# Interface mutations in a minibinder against a FeoA-like domain

The binder covered a patch of a ferrous iron transporter FeoA-like domain-containing protein made up of one helix, the strand before it and the loop after it. This surface combined nonpolar side chains with a histidine and several charged residues. All structures and binding effects described here were computed rather than measured.

Target sequence: MIKLSSLMIGKSAVIREFEKSDLHIKLMEMGCVPGETVKVEKIAPLGDPICIIVAGYNLSLRKTEADHIWVEEILAV

Starting minibinder, 76 residues: GPQPGDFFYYVIQVLLKRPDGTRVVKRETVRVPDFSERSRARVERRAAELKREFRRRYGEPGSSIAIRLDPAYVRQ

Co-folded model of the target and the binder:
Amino acid sequence: MIKLSSLMIGKSAVIREFEKSDLHIKLMEMGCVPGETVKVEKIAPLGDPICIIVAGYNLSLRKTEADHIWVEEILAV
Amino acid sequence: GPQPGDFFYYVIQVLLKRPDGTRVVKRETVRVPDFSERSRARVERRAAELKREFRRRYGEPGSSIAIRLDPAYVRQ
């Protein structure tokens, strides 16, 4: 598994786990729920923010937020 | 898989779809001691409350409301 912040533009992954912190509740309420698919749509030049597609909508995350999400990369089919 | 000592949650998603195709979505997390039928029943009662509130606040004739419950766990 890799952190969501390490997922390259255009790649998809499945959310698996969160770093130990209180941030996981906020992330889950924004649609970042274990088992959900995410796709990285854009990454700003400094690596922050990271725009993903999750739960049917675009969500912009700070790099620090994406650092709290562990994902399993989906190989492109 | 879930392990003893993990934090267990359900994420309640409420989706209201209006006849014109617009959508309203809200999510609420509920912490539970386990994924037992007792815990699920408690979460389902909360989901029913949210559905009624959502219909009251955002409902129009012809709107539909769907509930989804997603179990989630977080390593301690």

The starting design faced the target with three strands. Its first strand supplied Tyr9 and Val11, the second Arg27 and Thr29, and the third Arg68, Asp70, Ala72 and Val74. Each candidate added one mutation to the running best and was compared with it.

## 1. Q76R

Q76R had no appreciable effect on predicted affinity. The binder's terminal Gln76 made a backbone hydrogen bond to target Lys20, and arginine kept it. A bond made through the main chain probably depended little on the side chain. The starting design remained the running best.

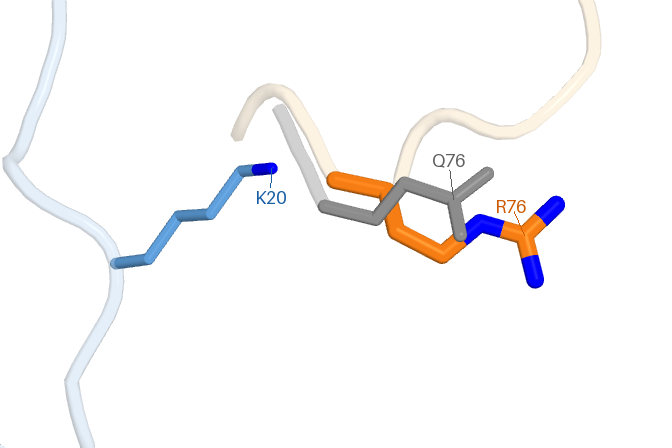
Q76R beside target Lys20, with the old side chain in gray, the new one in orange and target residues in blue. Each close-up shows one of several predicted models, with close polar atoms joined by dashes; a bond that most other predictions lack is treated as absent in the text.

## 2. T29V

Provided T29V was present, the binder's hold on the target was predicted to tighten. Thr29, in the binder's second strand, lay against Ile25, Met28 and Glu29 of the target helix and hydrogen-bonded to Glu29. Valine retained only the contacts with Ile25 and Met28. It has nearly the shape of threonine, with a methyl in place of the hydroxyl, and may have suited these nonpolar neighbors well enough to outweigh the lost bonds. T29V was carried forward.

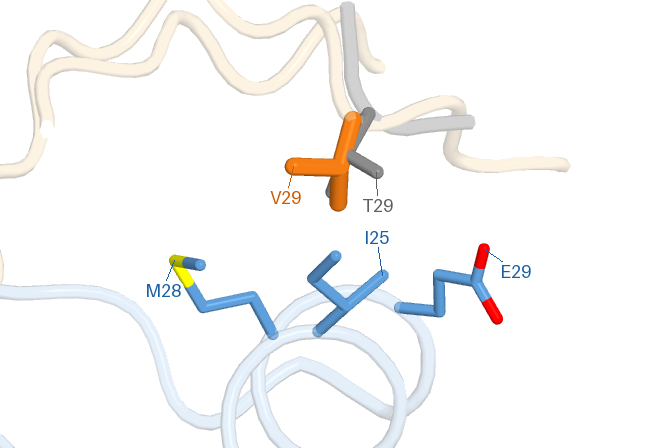
T29V with target Ile25, Met28 and Glu29.

## 3. A72L

For this binder, A72L greatly hindered predicted binding. Ala72, in the binder's third strand, rested against target Pro34, whereas the leucine candidate could not be placed reliably on the target. The close approach to the loop may have left room for little more than a methyl group. Alanine was retained.

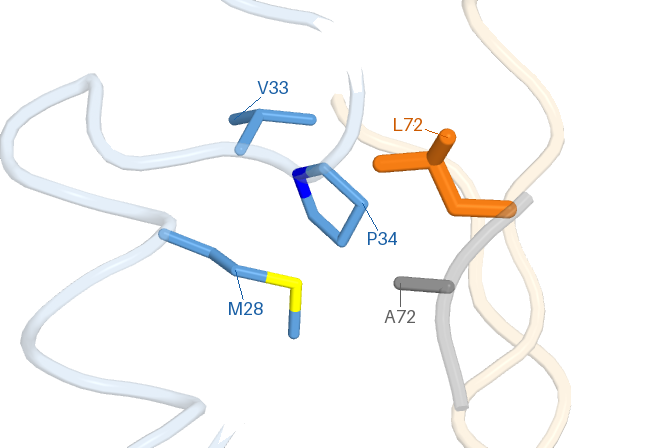
A72L with target Met28, Val33 and Pro34.

## 4. V74W

When V74W was made, computed binding went down sharply. Binder Val74, further along the third strand, contacted target Phe18 and His24. With tryptophan, no dependable model of the complex emerged, suggesting that the indole was too bulky for the space between the target's strand and helix. The mutation was dropped.

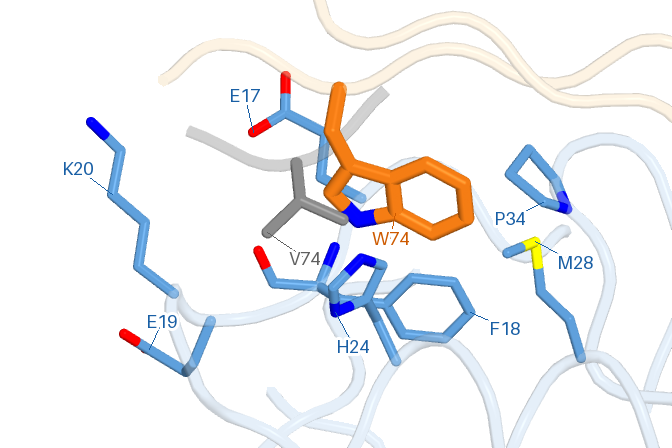
V74W with target Glu17 to Lys20, His24, Met28 and Pro34.

## 5. F7S

Once F7S was introduced, the design became a much tighter binder in the prediction. Neither phenylalanine nor serine at this first-strand position made a persistent contact with the target, so direct contacts did not explain the gain. Elsewhere, binder Tyr73 began to touch and hydrogen-bond to target Glu17, and binder Val74 reached target Glu19. Removing the ring may have let the third strand settle against the target. F7S joined T29V in the running best.

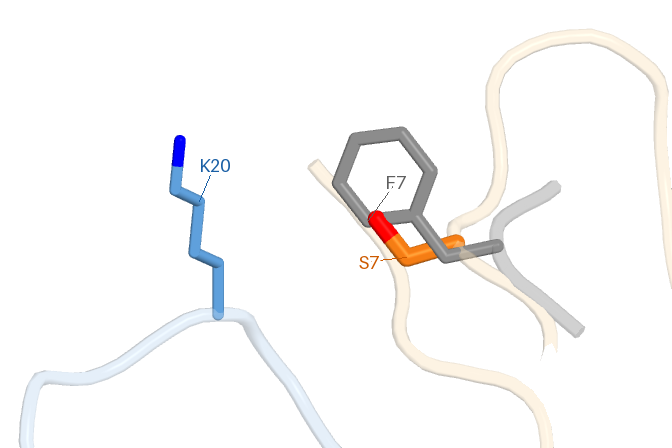
F7S with target Lys20.

## 6. Y73L

The expected effect of Y73L on affinity was negligible. Binder Tyr73, in the third strand, had packed against target Glu17 and formed a hydrogen bond with it. Leucine instead made a main-chain hydrogen bond to the backbone of target Phe18, while binder Val74 lost contact with target Glu19. The two arrangements appeared to be of similar value, and tyrosine was kept.

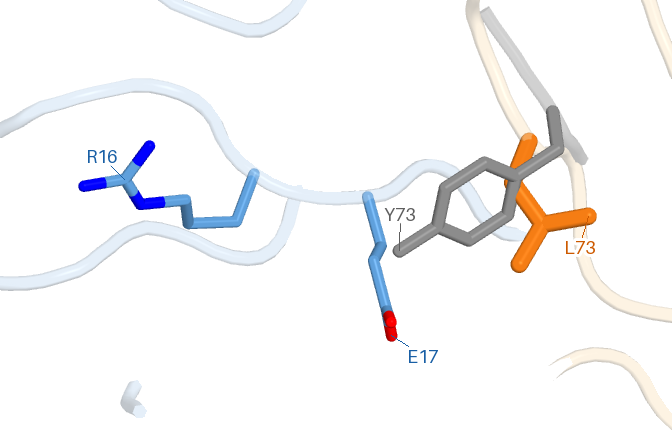
Y73L with target Arg16 and Glu17.

## 7. R27P

With R27P present, the binder's modelled hold loosened greatly. Arg27, in the binder's second strand, lay against target Glu29 and Gly31, where the helix gave way to the loop. The proline candidate had no well-defined binding orientation. Proline lacks an amide hydrogen and restricts the backbone, so it may have distorted the strand as well as removing the arginine contacts. It was not adopted.

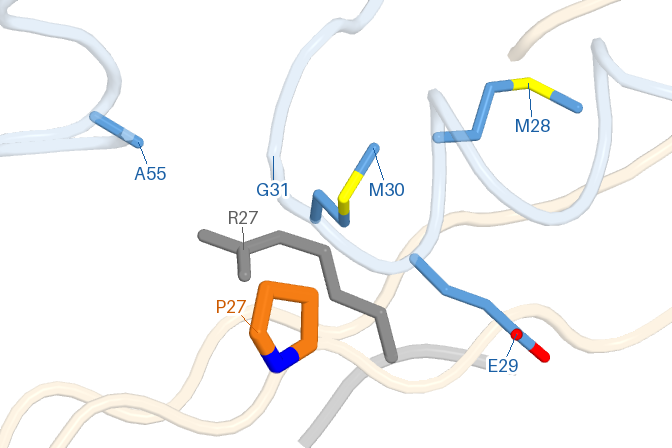
R27P with target Met28 to Gly31 and Ala55.

## 8. R27Y

In this binder, R27Y was predicted to hinder binding severely. Tyrosine kept the contacts with target Glu29 and Gly31 and added Met30, Val33 and Tyr57. However, binder Tyr73 lost its interactions with target Glu17, and binder Val74 left target Phe18. Accommodating the ring may have shifted the binder, enlarging one contact patch at the expense of another, and the lost positive charge could also have mattered. Arginine stayed.

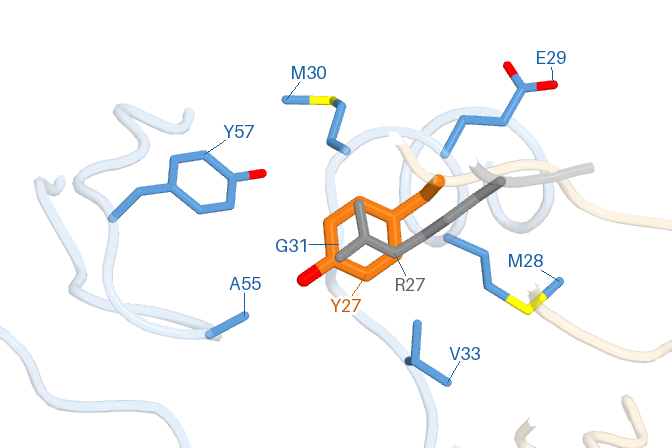
R27Y with target Met28 to Gly31, Val33, Ala55 and Tyr57.

## 9. Y9L

When Y9L was made, predicted binding went down. Tyr9, in the binder's first strand, spanned target His24, Ile25 and Met28 and hydrogen-bonded to His24. Leucine reached only Met28. Binder Ala72 gained a contact with that methionine, but binder Val29 and Tyr73 lost those they had by then formed with target Glu29 and Glu17, respectively. A shorter side chain with no hydroxyl apparently could not cover the helix as tyrosine did. The running best was unchanged.

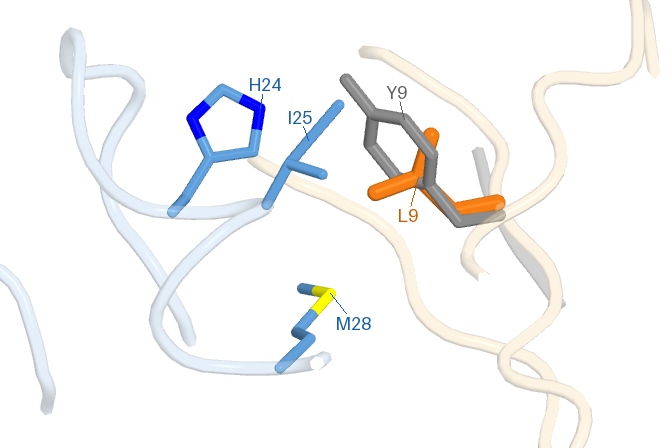
Y9L with target His24, Ile25 and Met28.

## 10. A72L

Once A72L was introduced, this time alongside F7S, the design was expected to be a far weaker binder. The contact between binder Ala72 and target Pro34 again gave way to an uncertain placement of the whole binder. Agreement between the two backgrounds strengthened the inference that space here was limited, and alanine was kept.

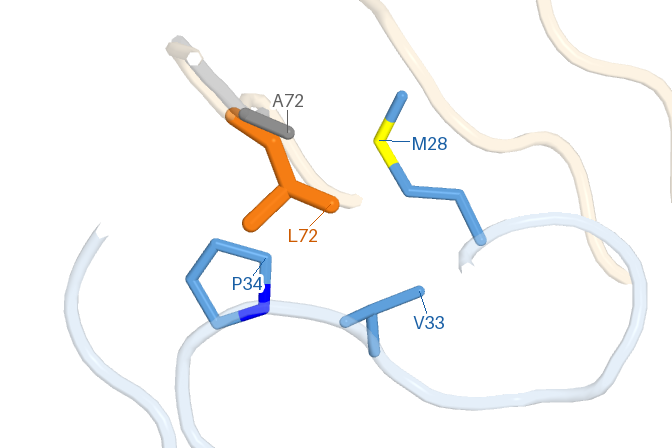
A72L laid onto the earlier design's pose, with target Met28, Val33 and Pro34.

## 11. Y9I

The computed effect of Y9I on affinity was strongly detrimental. Whereas binder Tyr9 had covered target His24, Ile25 and Met28, isoleucine yielded no trustworthy bound arrangement. Although isoleucine generally suits strands, it shares leucine's lack of a ring and a hydroxyl, a plausible cause of both losses. The contacts did not show why it fared worse than leucine. Tyrosine was retained.

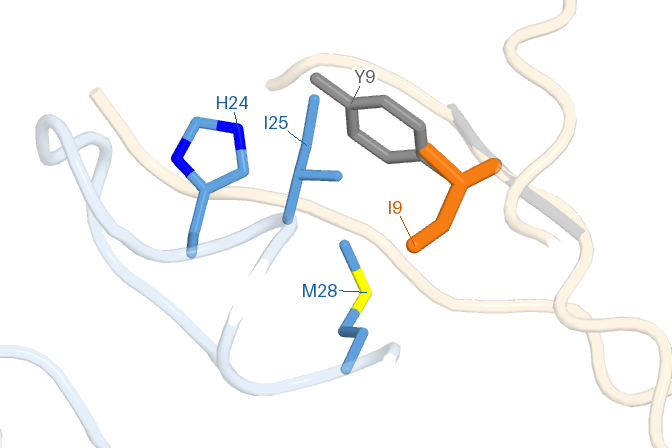
Y9I laid onto the earlier design's pose, with target His24, Ile25 and Met28.

## 12. R68T

With R68T in place, the binder's hold was predicted to loosen markedly. Arg68, in the binder's third strand, formed a salt bridge with target Glu36, whereas the short, neutral threonine made no lasting target contact. Binder Tyr73 and Val74 also lost their respective contacts with target Glu17 and Glu19. Arginine may therefore have helped to position the whole strand in this background. The mutation was discarded.

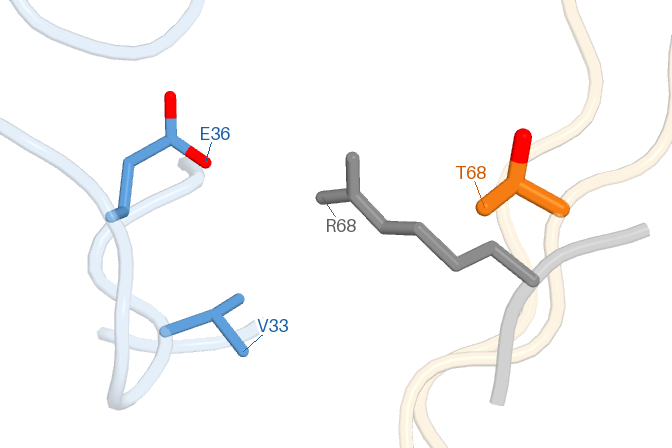
R68T with target Val33 and Glu36.

## 13. D70T

For this binder, D70T helped predicted binding. Binder Asp70, in the third strand, lay against target Val33, and threonine touched both Val33 and Pro34. Replacing a carboxylate with a neutral, methyl-bearing side chain probably made this nonpolar loop less costly to cover. The salt bridge between binder Arg68 and target Glu36 disappeared, suggesting that the bridge alone might not account for the R68T result. D70T was carried forward with F7S and T29V.

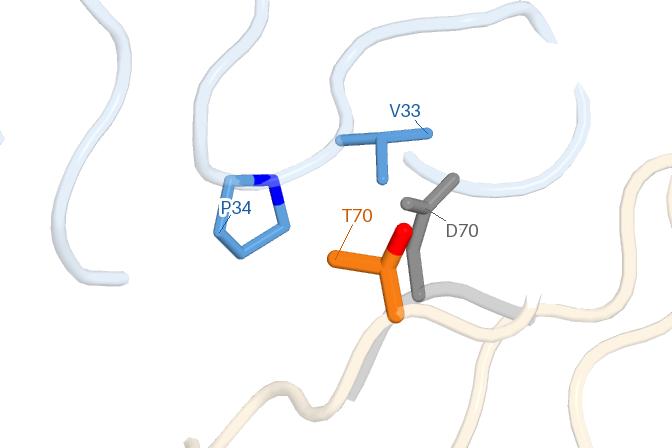
D70T with target Val33 and Pro34.

## 14. R27I

When R27I was made, modelled binding fell steeply. In the running best, binder Arg27 now hydrogen-bonded to the backbone of target Glu29, besides touching Glu29 and Gly31. Isoleucine preserved only the packing against Glu29. Carbonyls at the end of a helix are often free to accept hydrogen bonds, which may explain the preference for a long, positively charged donor. Arginine was kept.

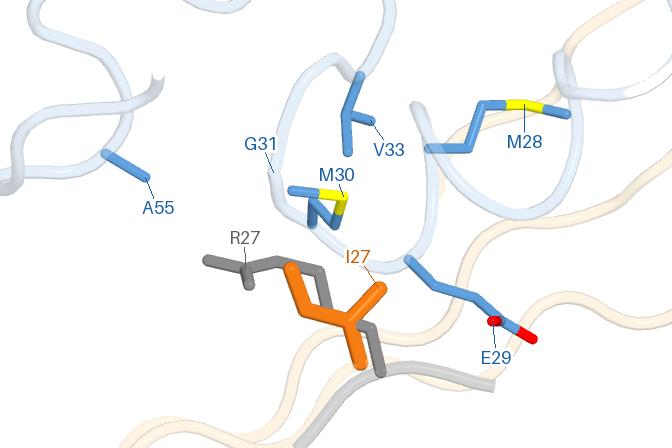
R27I with target Met28 to Gly31, Val33 and Ala55.

## 15. E60G

Once E60G was introduced, the design was predicted to bind about as tightly as before. Position 60 lay in a binder loop, where neither glutamate nor glycine engaged the target consistently. Its charge and flexibility thus seemed to matter little to the interface. The mutation was not carried forward.

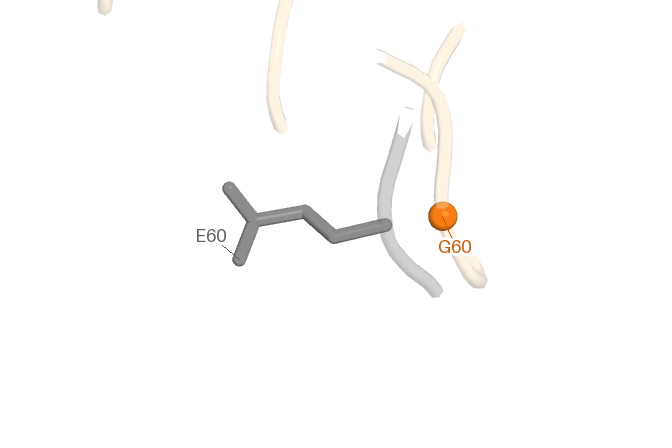
E60G, with no target residue close enough to be drawn.

## 16. V74E

The predicted effect of V74E on affinity was highly detrimental. Binder Val74 by now contacted target Phe18, Glu19, Lys20 and His24. Glutamate lost Phe18 but kept the others, and added hydrogen bonds to target His24 and the backbone of Ser21. These bonds probably could not repay the loss of nonpolar packing and the cost of placing a negative charge near Glu19. Together with V74W, this pointed to a site suited to a compact hydrophobic residue. Valine stayed.

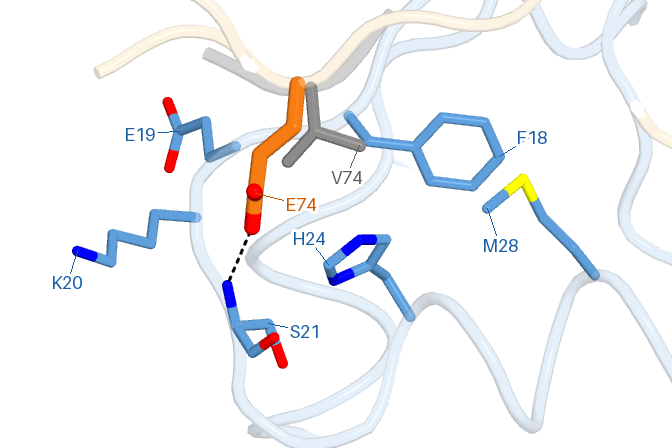
V74E with target Phe18 to Ser21, His24 and Met28.

## 17. Y73F

With Y73F present, the binder's expected hold stayed about the same. Phenylalanine still rested against target Glu17 but lacked the hydrogen bond made by binder Tyr73. As with Y73L, that bond appeared to contribute little, perhaps because water competes well for an exposed glutamate. The running best was unchanged.

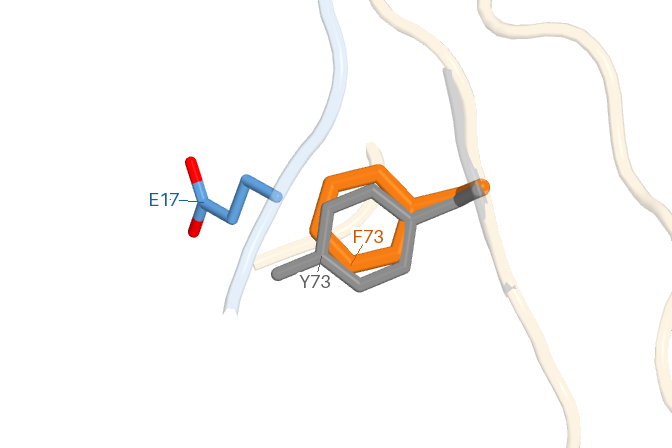
Y73F with target Glu17.

## 18. R27M

For this binder, R27M strongly hindered computed binding. Methionine touched target Glu29 but lost the hydrogen bond to its backbone and the contact with Gly31. Length and flexibility alone therefore seemed insufficient at binder position 27. All four replacements tried there lacked the charged guanidinium group, a plausible shared reason for their losses. Arginine was retained.

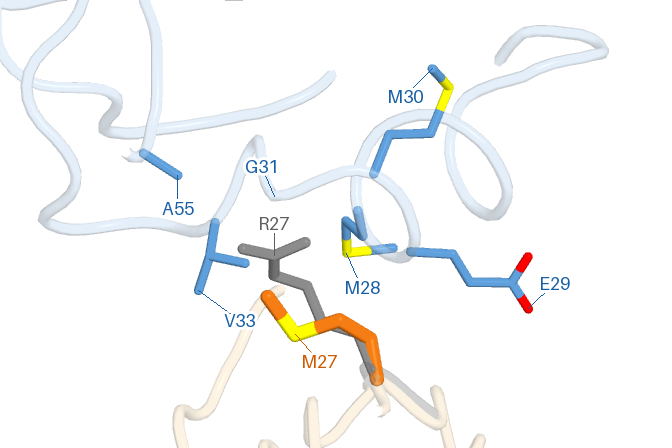
R27M with target Met28 to Gly31, Val33 and Ala55.

## 19. Y73K

When Y73K was made, predicted binding stayed essentially level. Lysine gave up the hydrogen bond and close packing of binder Tyr73 with target Glu17, and only grazed Glu17 and Phe18. No salt bridge formed despite the opposite charges. Aliphatic, aromatic and basic replacements had all been tolerated, implying that this side chain contributed little. Tyrosine was kept.

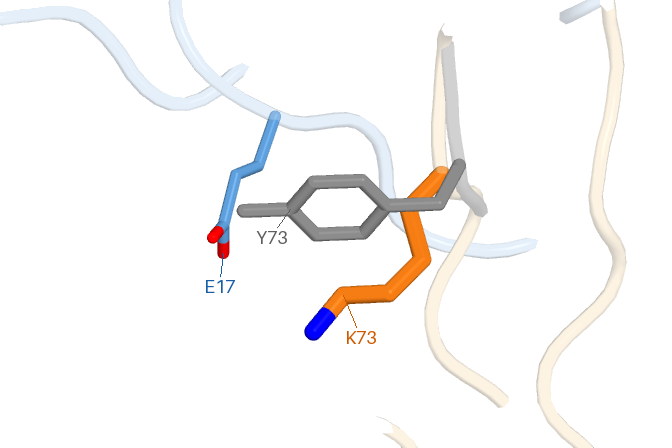
Y73K with target Glu17.

## Final design and target preferences

The best design overall was candidate 13, which combined F7S, T29V and D70T. It was predicted to bind far better than the starting design, and its interface was modelled with confidence.

Final sequence: GPQPGDSFYYVIQVLLKRPDGTRVVKREVVRVPDFSERSRARVERRAAELKREFRRRYGEPGSSIAIRLTPAYVRQ

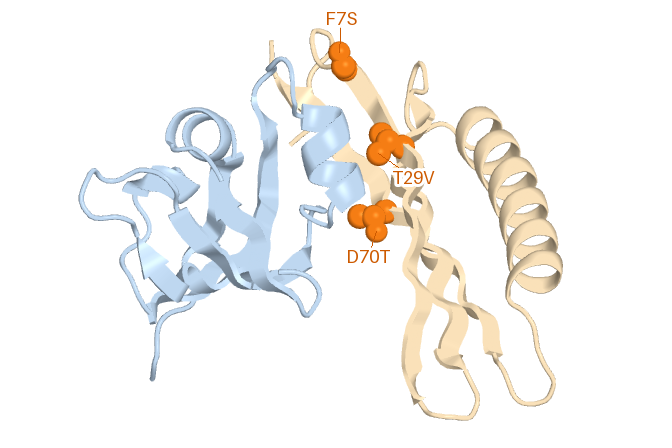
The final complex, with the target in pale blue, the binder in pale orange and the side chains that differ from the start as orange spheres.

The predictions favored compact, uncharged side chains over the target's nonpolar surface: binder Val29 against target Ile25 and Met28, Thr70 against Val33 and Pro34, Ala72 against Pro34, and Val74 against Phe18 and His24. They also favored two larger binder residues that combined packing with a hydrogen bond, Tyr9 at target His24 and Arg27 at the backbone of target Glu29. In the final model, binder Val11 covered target Met28 and Val33, while binder Arg75 formed a salt bridge with target Glu17 and main-chain bonds with Phe18 and Lys20, although neither position was varied.

Serine was preferred to phenylalanine at binder position 7, apparently through an indirect effect. Arginine was preferred to threonine at 68, though this was tested only before D70T. Positions 60, 73 and 76 tolerated the mutations tried. The predictions argued against added bulk at 72 or 74, a negative charge at 70 or 74, a branched aliphatic residue at 9, and loss of the arginine at 27, even where a replacement offered extra contacts or hydrogen bonds.